Mutating a nanobody against a polyketide cyclase

The target is a polyketide cyclase from Mycobacteriales, possibly a single domain of it.

Target sequence: MAFDLEPFDESYFDSAPMTYVIDVNIPVTPEKAWAEFTRQNTLDWCRALKSVRYTSPEPYAVGTTRSVALAPGFITMDERFFLWDEDSSTSTYKHAFHGVRASIPGLKKFGEYTEVSPTDSGSRLVWKFAMELGGVGLPSFLSGPISSGAFGTVKNDTVRYFTQR

Starting nanobody, numbered sequentially rather than by an antibody scheme: QVQLVQSGGGLVQAGGSLRLSCAASVRNAIILAMGWYRQAPGKQRELVADIFWTGVTRYADSGKGRFTISRDNAKNTVYLQMNRLKPEDTAVYYCHAFLIGPFFGEAWGQGTQVTVSS

Predicted complex (target, then binder):
């Protein structure tokens, strides 16, 4: 069963009630990092994700679609990119999507912003996650961003992946 | 952090009933769904039923009409009532939680054997 999500734009990453930010340096060029984020079956280095498949044809741009399955594999999301900017003159690459439909009841908004840019020894990766749950009177444990100290299998898997390449 | 402690299970004759329980202990996480998976020998682990924080439930076809999932929010506990059990229901049953922790994640209980004799 799938549920519609609400669209949003780039400003939502500054206003969302629940956010998570990966901001790290990785020892690969921006072009190499970007190729990894834009290939078919991307993010296969993340144990939290079962599959990620682009569902619209290349070349990718605003309007590109992607489908995601989470472990345990029956939680799914369809995604639409509303930002896609590839600036080879500055080696700076970014995209952002919002979810369109998901198999998570009560999820209102979800999206990600990804940016790679050059550093002296590789790239800076900025990867933001934003979401909002629907419903009035949510339980008290459904509160703002989770504190950073034990952040995410996604962050650790990504740093490990790019450090070993 | 989420810890899931299961109880219930055991041996029952075909046509009988069992009730499984799973209590959650939650710290620095938000549980979006809890439920049950099962795994028979030589088979993949499969969904049995889950319930979302909204009260929405999902059931696998194999147990639909025989199994009922319910939740006691005051106790952070979910229950799986299994009626009209068949030998094909024999498996290890795992409590499962889908959660937001650092991001999306999951937690598993220790597993409970259910054996249905013919």
């Amino acid at each position: 069963m799938a549920f519609d999500l609400e669209p949003f734009d780039e400003s939502y990453f500054d206003s969302a009630p629940m956010t998570y930010v990966i901001d790290v340096n990785i020892p690969v060029t921006p072009e190499k990092a970007w190729a990894e984020f834009t290939r078919q079956n991307t993010l296969d280095w993340c144990r939290a994700l079962k599959s990620v498949r682009y569902t619209s044809p290349e070349p990718y741009a605003v309007g590109t679609t992607r489908s995601v399955a989470l472990a345990p594999g029956f939680i799914t999301m369809d995604e639409r990119f509303f930002l896609w900017d590839e600036d080879s003159s500055t080696s700076t690459y970014k995209h952002a999507f919002h979810g369109v439909r998901a198999s998570i009841p009560g999820l209102k908004k979800f999206g990600e912003y990804t940016e790679v840019s050059p550093t002296d020894s590789g790239s800076r990766l900025v990867w933001k996650f934003a979401m909002e749950l629907g419903g009035v009177g949510l339980p008290s444990f459904l509160s703002g961003p989770i504190s950073s100290g034990a952040f995410g299998t996604v962050k650790n898997d990504t740093v490990r992946y790019f450090t070993q390449r | 952090q989420v810890q899931l402690v299961q109880s219930g299970g055991g041996l029952v004759q075909a046509g009988g009933s069992l009730r499984l329980s799973c209590a959650a202990s939650v710290r620095n996480a938000i549980i979006l769904a809890m439920g049950w998976y099962r795994q028979a020998p030589g088979k993949q682990r499969e969904l049995v039923a889950d319930i979302f924080w909204t009260g929405v439930t999902r059931y696998a076809d194999s147990g639909k009409g025989r199994f009922t999932i319910s939740r006691d929010n005051a106790k952070n506990t979910v229950y799986l009532q299994m009626n009209r059990l068949k030998p094909e229901d024999t498996a290890v049953y795992y409590c499962h939680a889908f959660l937001i922790g650092p991001f999306f994640g999951e937690a598993w209980g220790q597993g409970t054997q259910v054996t249905v004799s013919s």

Every structure here, and every gain, loss or lack of change in binding, is computed rather than measured.

Round 1. Problem: The binder's Trp53, in CDR2, rests against the target's Gly106, Leu133 and Leu142. How is predicted binding affected by mutating Trp53 to Val?

Solution: Negatively. The complex can no longer be modelled with confidence, so there are no new contacts to read. Valine is probably too short to cover the surface that the broad indole ring spans. The starting design remains the baseline, the best design so far.

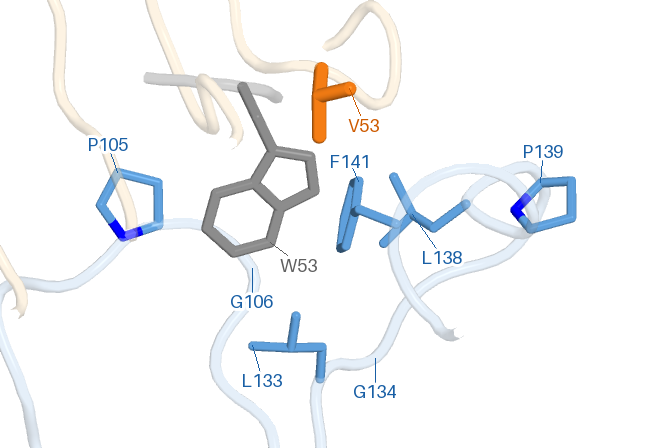
Trp53 to Val near the target's Gly106 and Leu133, with the old side chain gray, the new one orange and target residues blue, as in all the close-ups. Dashes in these pictures mark polar contacts in a single prediction; a bond that most other predictions lack is treated as absent in the text.

Round 2. Problem: The binder's Leu32, in CDR1, touches the target's Leu133, and its Phe52, in CDR2, touches the target's Pro105. Should we expect Leu32 to Arg together with Phe52 to Tyr to boost binding?

Solution: No, expect a decline, and the pair is dropped. No reliable binding geometry emerges. Both mutations bring polar groups to nonpolar contacts, which may be costly, but their effects cannot be separated.

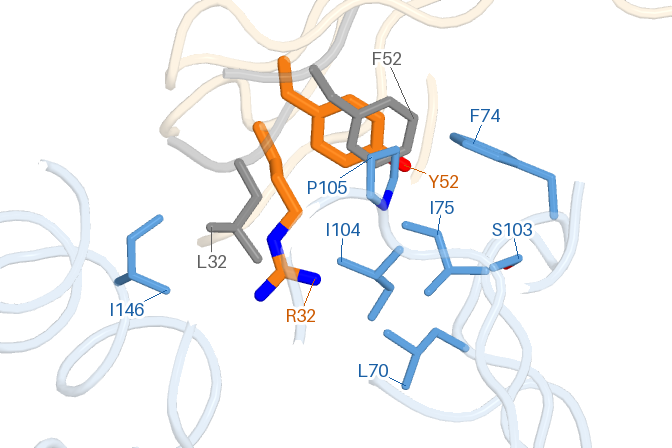
Leu32 to Arg and Phe52 to Tyr, with the target's Phe74, Ile75, Ile104 and Pro105.

Round 3. Problem: Now take Leu32 to Tyr alone, replacing the binder's contact with the target's Leu133. Would this variant bind more weakly than the baseline, or more strongly?

Solution: More weakly, the prediction says, so leucine stays. The binder's placement becomes uncertain. A long, rigid ring with a hydroxyl may not fit where a compact aliphatic side chain does.

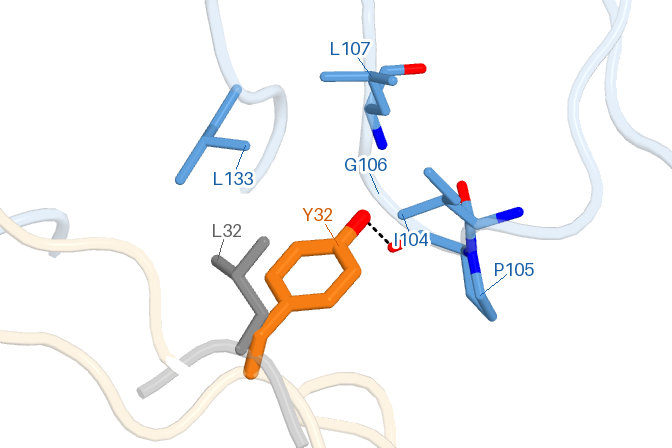
Leu32 to Tyr, with the target's Pro105, Gly106 and Leu133.

Round 4. Problem: The binder's Ile30, in CDR1, only grazes the target's Met18, Leu142 and Ser143. Is Ile30 to Pro deleterious to binding?

Solution: No, it is predicted to be neutral, and the baseline stands. The binder shifts, and the proline brushes the target's Phe141, Leu142 and Ile146. The binder's Leu32 trades the target's Leu133 for Leu142, its Arg58 hydrogen-bonds to the backbone of the target's Phe74, and its Pro102 meets the target's Phe129, while its Phe104 leaves the target's Met131. These gains and losses seem to cancel.

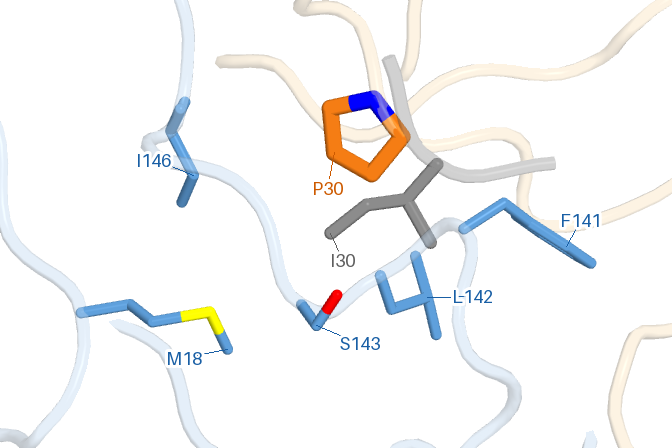
Ile30 to Pro, with the target's Met18, Phe141, Leu142 and Ile146.

Round 5. Problem: The binder's Ile31, in CDR1, has no consistent target contact, while its Phe104, in CDR3, nestles among the target's Leu70, Ile104, Phe110 and Met131. Does combining Ile31 to Leu with Phe104 to Leu leave binding intact?

Solution: No, it impairs predicted binding, and neither mutation is kept. The modelled complex is unreliable. Losing a ring from a hydrophobic cluster is a plausible cause, though this round cannot isolate it.

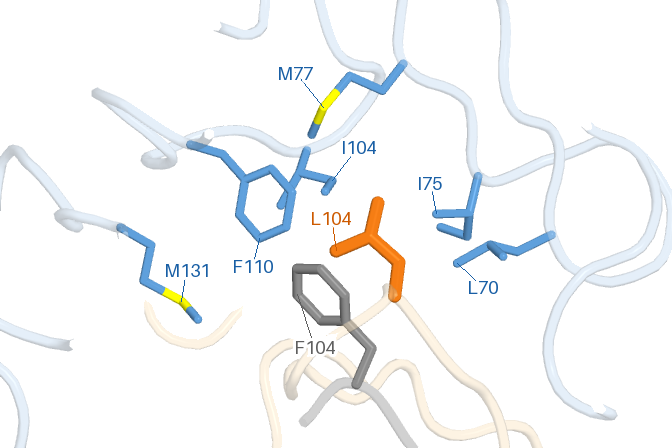
Phe104 to Leu, with the target's Leu70, Ile104, Phe110 and Met131.

Round 6. Problem: The binder's Phe52 leans on the target's Pro105. If Phe52 to Trp were made, would binding suffer?

Solution: No, computed binding improves, and this becomes the baseline. Trp52 keeps the target's Pro105 and also reaches Ile75 and Ile104, so the larger ring probably covers hydrophobic surface that phenylalanine leaves unused. Elsewhere, the binder's Ile31 and Pro102 gain the target's Phe141 and Tyr20 respectively, while its Phe104 loses the target's Met131.

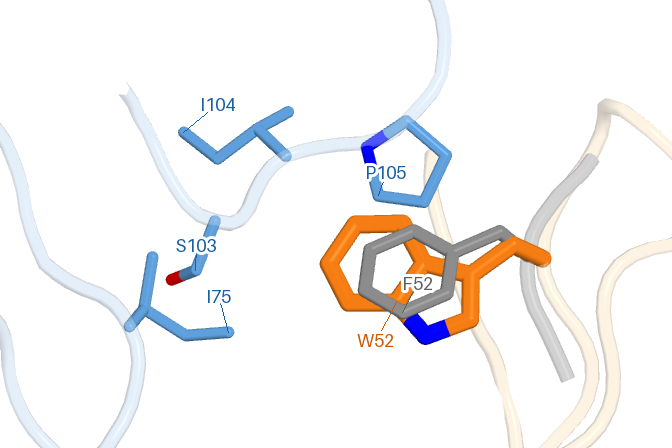
Phe52 to Trp, with the target's Ile75, Ile104 and Pro105.

Round 7. Problem: In this baseline, the binder's Trp53 hydrogen-bonds to the backbone of the target's Pro105 and lies against Gly106, Leu133, Leu138 and Pro139. The binder's Glu106, in CDR3, touches the target's Ala71. How is binding affected by Trp53 to Ser plus Glu106 to Asp?

Solution: Very negatively, by prediction, and both are discarded. No trustworthy complex is found. Serine offers almost none of tryptophan's nonpolar surface, which would fit round 1, but the shorter acid may contribute too.

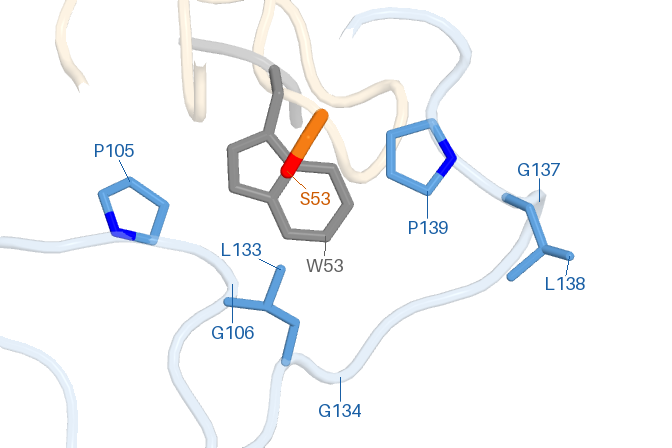
Trp53 to Ser, with the target's Pro105, Gly106, Leu133 and Leu138.

Round 8. Problem: The binder's Gly105, in CDR3, makes no lasting contact with the target. Should we expect Gly105 to Met to boost binding?

Solution: No, a decline is predicted, so glycine stays. The methionine only skims the target's Ala150, while the binder's Arg71, His96 and Phe103 lose the target's Phe141, Pro72 and Phe110 respectively. The loop may need glycine's backbone freedom to seat its other residues.

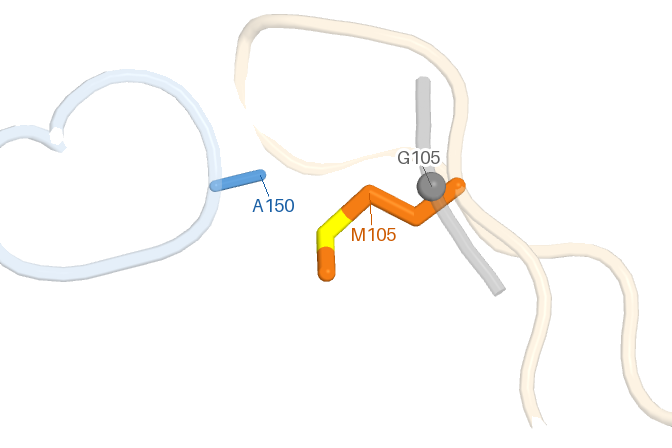
Gly105 to Met, with the target's Ala150.

Round 9. Problem: With Trp52 in place, the binder's Leu32 still touches the target's Leu133. Would Leu32 to Tyr now bind more weakly than the baseline, or more strongly?

Solution: Much more weakly, the model suggests, and it is set aside. Again the binder finds no dependable position. Losses in both backgrounds suggest that tyrosine's bulk or polarity is a poor local fit.

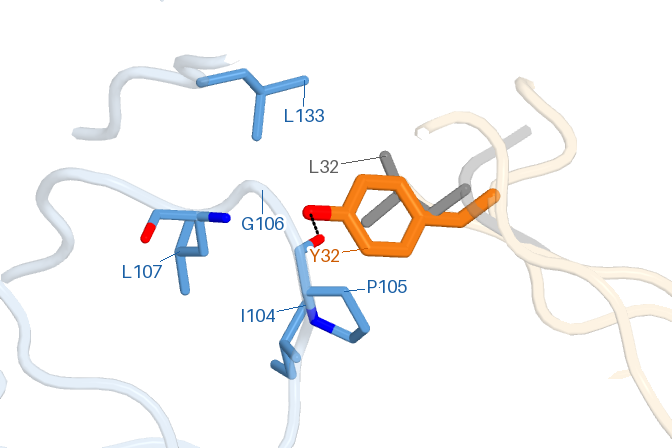
Leu32 to Tyr, with the target's Ile104, Pro105 and Leu133.

Round 10. Problem: The binder's Ile31 now sits against the target's Phe141. Is Ile31 to Phe deleterious to binding?

Solution: Yes, it is predicted to be deleterious, and isoleucine stays. The new ring finds no steady partner and the binder moves, its Leu32 losing the target's Leu133 and its Phe103 losing the target's Ala48. The extra bulk apparently disturbs the fit without adding a contact.

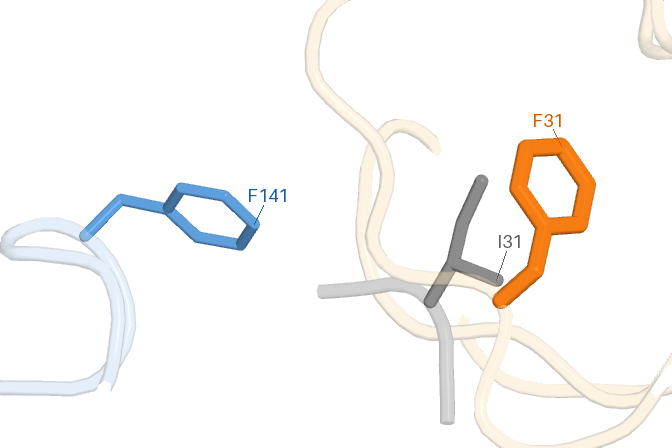
Ile31 to Phe, with the target's Phe141.

Round 11. Problem: The binder's Phe104 is lodged against the target's Leu70, Ile104 and Phe110. Does Phe104 to Leu, on its own, leave binding intact?

Solution: No, it severely impairs predicted binding and is rejected. The docking becomes too uncertain to interpret. Leucine is also hydrophobic, so the ring's size and flat shape probably matter. This mutation could be enough to explain round 5.

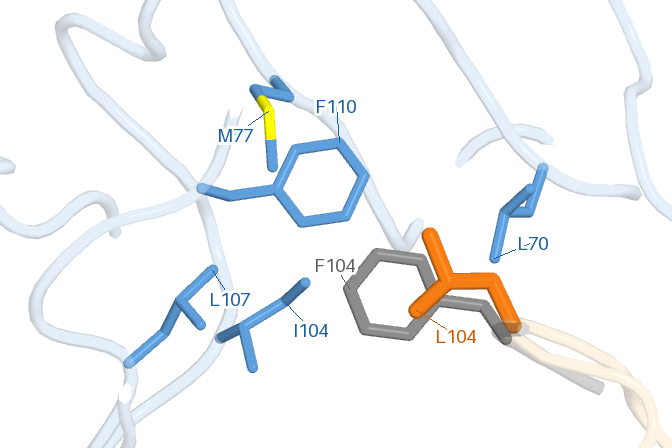
Phe104 to Leu, with the target's Leu70, Ile104 and Phe110.

Round 12. Problem: The binder's Thr54, in CDR2, contacts the target's Pro105. If Thr54 to Leu were made, would binding suffer?

Solution: Yes, modelled binding suffers, so threonine stays. Leucine gives up the target's Pro105 for glancing contacts with Gly106, Gly134, Gly135 and Val136, and the binder's His96 loses the target's Pro72. A short side chain branched near the backbone may fit against Pro105 better.

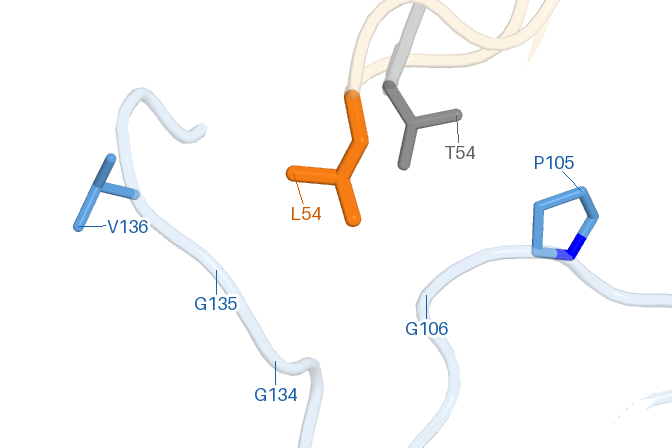
Thr54 to Leu, with the target's Pro105, Gly106, Gly134 and Val136.

Round 13. Problem: The binder's Trp53 still has its hydrogen bond to the target's Pro105 backbone and its contacts with Gly106, Leu133, Leu138 and Pro139. How is binding affected by Trp53 to Pro?

Solution: Predicted binding falls sharply, and the baseline is unchanged. No convincing arrangement of the two chains remains. Proline cannot donate a hydrogen bond and may distort CDR2, but its small size, shared with valine and serine, is the simplest explanation.

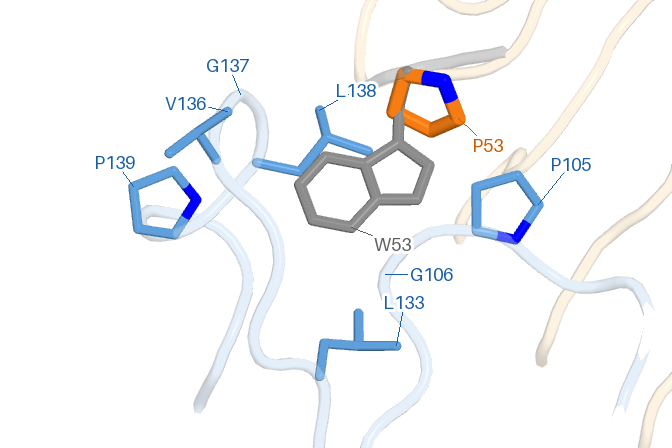
Trp53 to Pro, with the target's Pro105, Gly106, Leu133 and Leu138.

Round 14. Problem: The binder's Ala33, in CDR1, has no regular target contact, and its Pro102, in CDR3, touches the target's Tyr20 and Gly152. Should we expect Ala33 to Leu with Pro102 to Gly to boost binding?

Solution: Yes, a boost is predicted, and both enter the baseline. Leu33 reaches the target's Phe74, while Gly102 only brushes the target's Tyr20 and Phe151. The binder's Phe98 gains the target's Pro72, but its Tyr37 loses Phe74 and its Ile31 and Arg71 lose Phe141. The new hydrophobic contact, a more flexible CDR3, or both could be responsible.

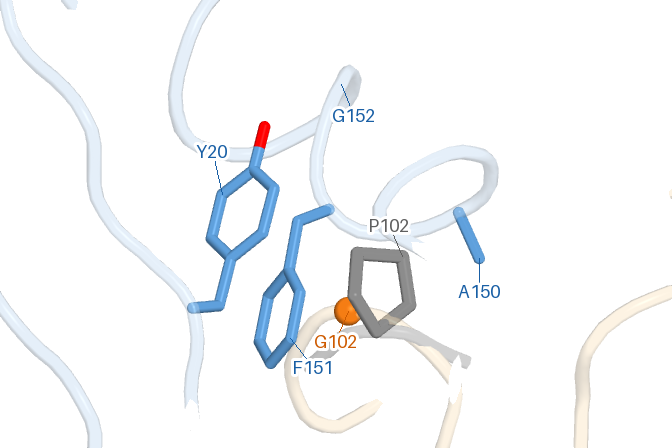
Pro102 to Gly, with the target's Tyr20, Phe151 and Gly152.

Round 15. Problem: The binder's Phe98, in CDR3, spans the target's Leu70, Pro72 and Ile75. Would Phe98 to Leu bind more weakly than the baseline, or more strongly?

Solution: Far more weakly, according to the prediction, so phenylalanine stays. Leucine holds only the target's Ile75, and the binder's Asn28, His96 and Phe103 lose the target's Ser147, Pro72 and Ala48 respectively. The ring probably both bridges this patch and steadies nearby contacts.

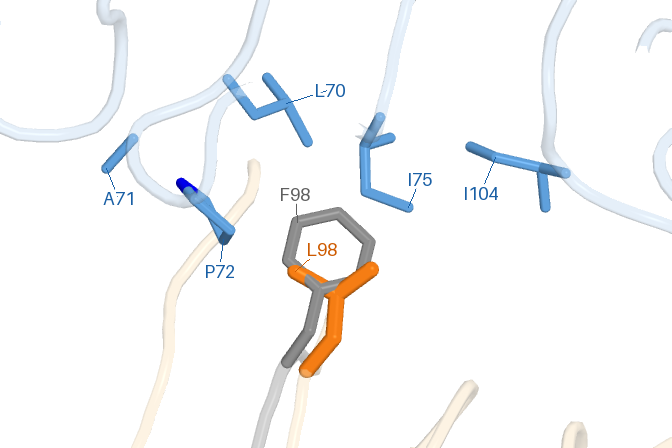
Phe98 to Leu, with the target's Leu70, Pro72 and Ile75.

Round 16. Problem: The binder's Thr54 still touches the target's Pro105. Is Thr54 to Val deleterious to binding?

Solution: No, it is computed to be neutral, and the baseline keeps threonine. Valine preserves the Pro105 contact. The binder's Trp53 gains the target's Ile104 but loses its hydrogen bond, and the binder's Asn28 and Phe103 lose the target's Ser147 and Phe110. Valine resembles threonine in shape and leucine does not, so shape seems to matter more here than the hydroxyl.

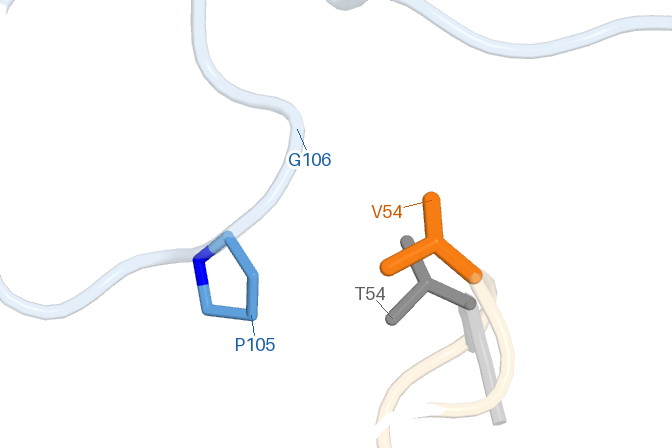
Thr54 to Val, with the target's Pro105 and Gly106.

Round 17. Problem: The binder's Ile100, in CDR3, rests on the target's Met131. Does Ile100 to Val leave binding intact?

Solution: Yes, and it improves predicted binding, so it is kept. Val100 touches the target's Met18 as well as Met131, and the binder's Phe104 regains the target's Met131. Removing one carbon may let the loop settle closer.

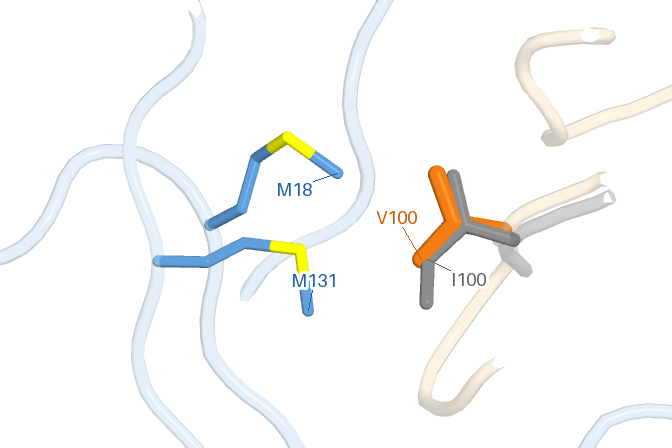
Ile100 to Val, with the target's Met18 and Met131.

The best design overall carries Ala33 to Leu, Phe52 to Trp, Ile100 to Val and Pro102 to Gly. It is predicted to bind far better than the start, with a confidently modelled interface.

Final sequence: QVQLVQSGGGLVQAGGSLRLSCAASVRNAIILLMGWYRQAPGKQRELVADIWWTGVTRYADSGKGRFTISRDNAKNTVYLQMNRLKPEDTAVYYCHAFLVGGFFGEAWGQGTQVTVSS

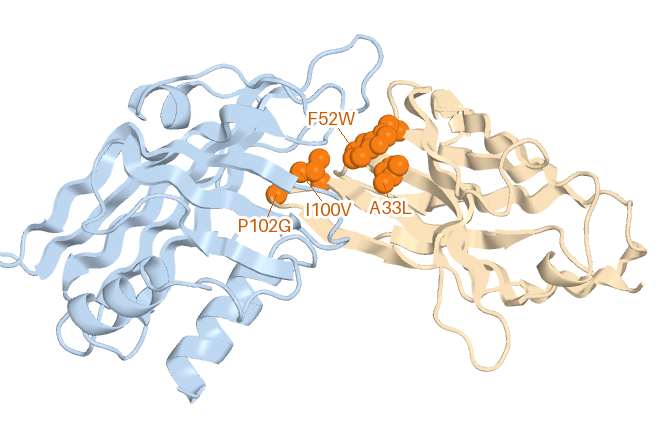
The final complex, with the target pale blue, the binder pale orange and the side chains that differ from the start as orange spheres.

For this target, the predictions favor a mostly hydrophobic interface built on aromatic rings. In the binder's CDR3, they favor Phe98 over the target's Leu70, Pro72, Ile75 and Ile104, and Phe104 against the target's Leu70, Ile104, Phe110 and Met131. The binder's Phe103 also contacts a broad nonpolar patch, including the target's Leu49, Phe129 and Val154, though no mutation tests it. In CDR2, they favor Trp52 on the target's Ile75, Ile104 and Pro105, and Trp53 beside the target's Gly106, Leu133 and Leu138, with a hydrogen bond to the Pro105 backbone.

Around these rings, the predictions favor modest side chains on the binder: leucine at 32 for the target's Leu133, threonine or valine at 54 for its Pro105, and valine at 100 for its Met18 and Met131. The binder's Leu33 and Gly102 are supported only as a pair. The changes to avoid, by these predictions, are shrinking the binder's rings at 53, 98 or 104, and adding bulk with phenylalanine at 31, tyrosine at 32, leucine at 54 or methionine at 105.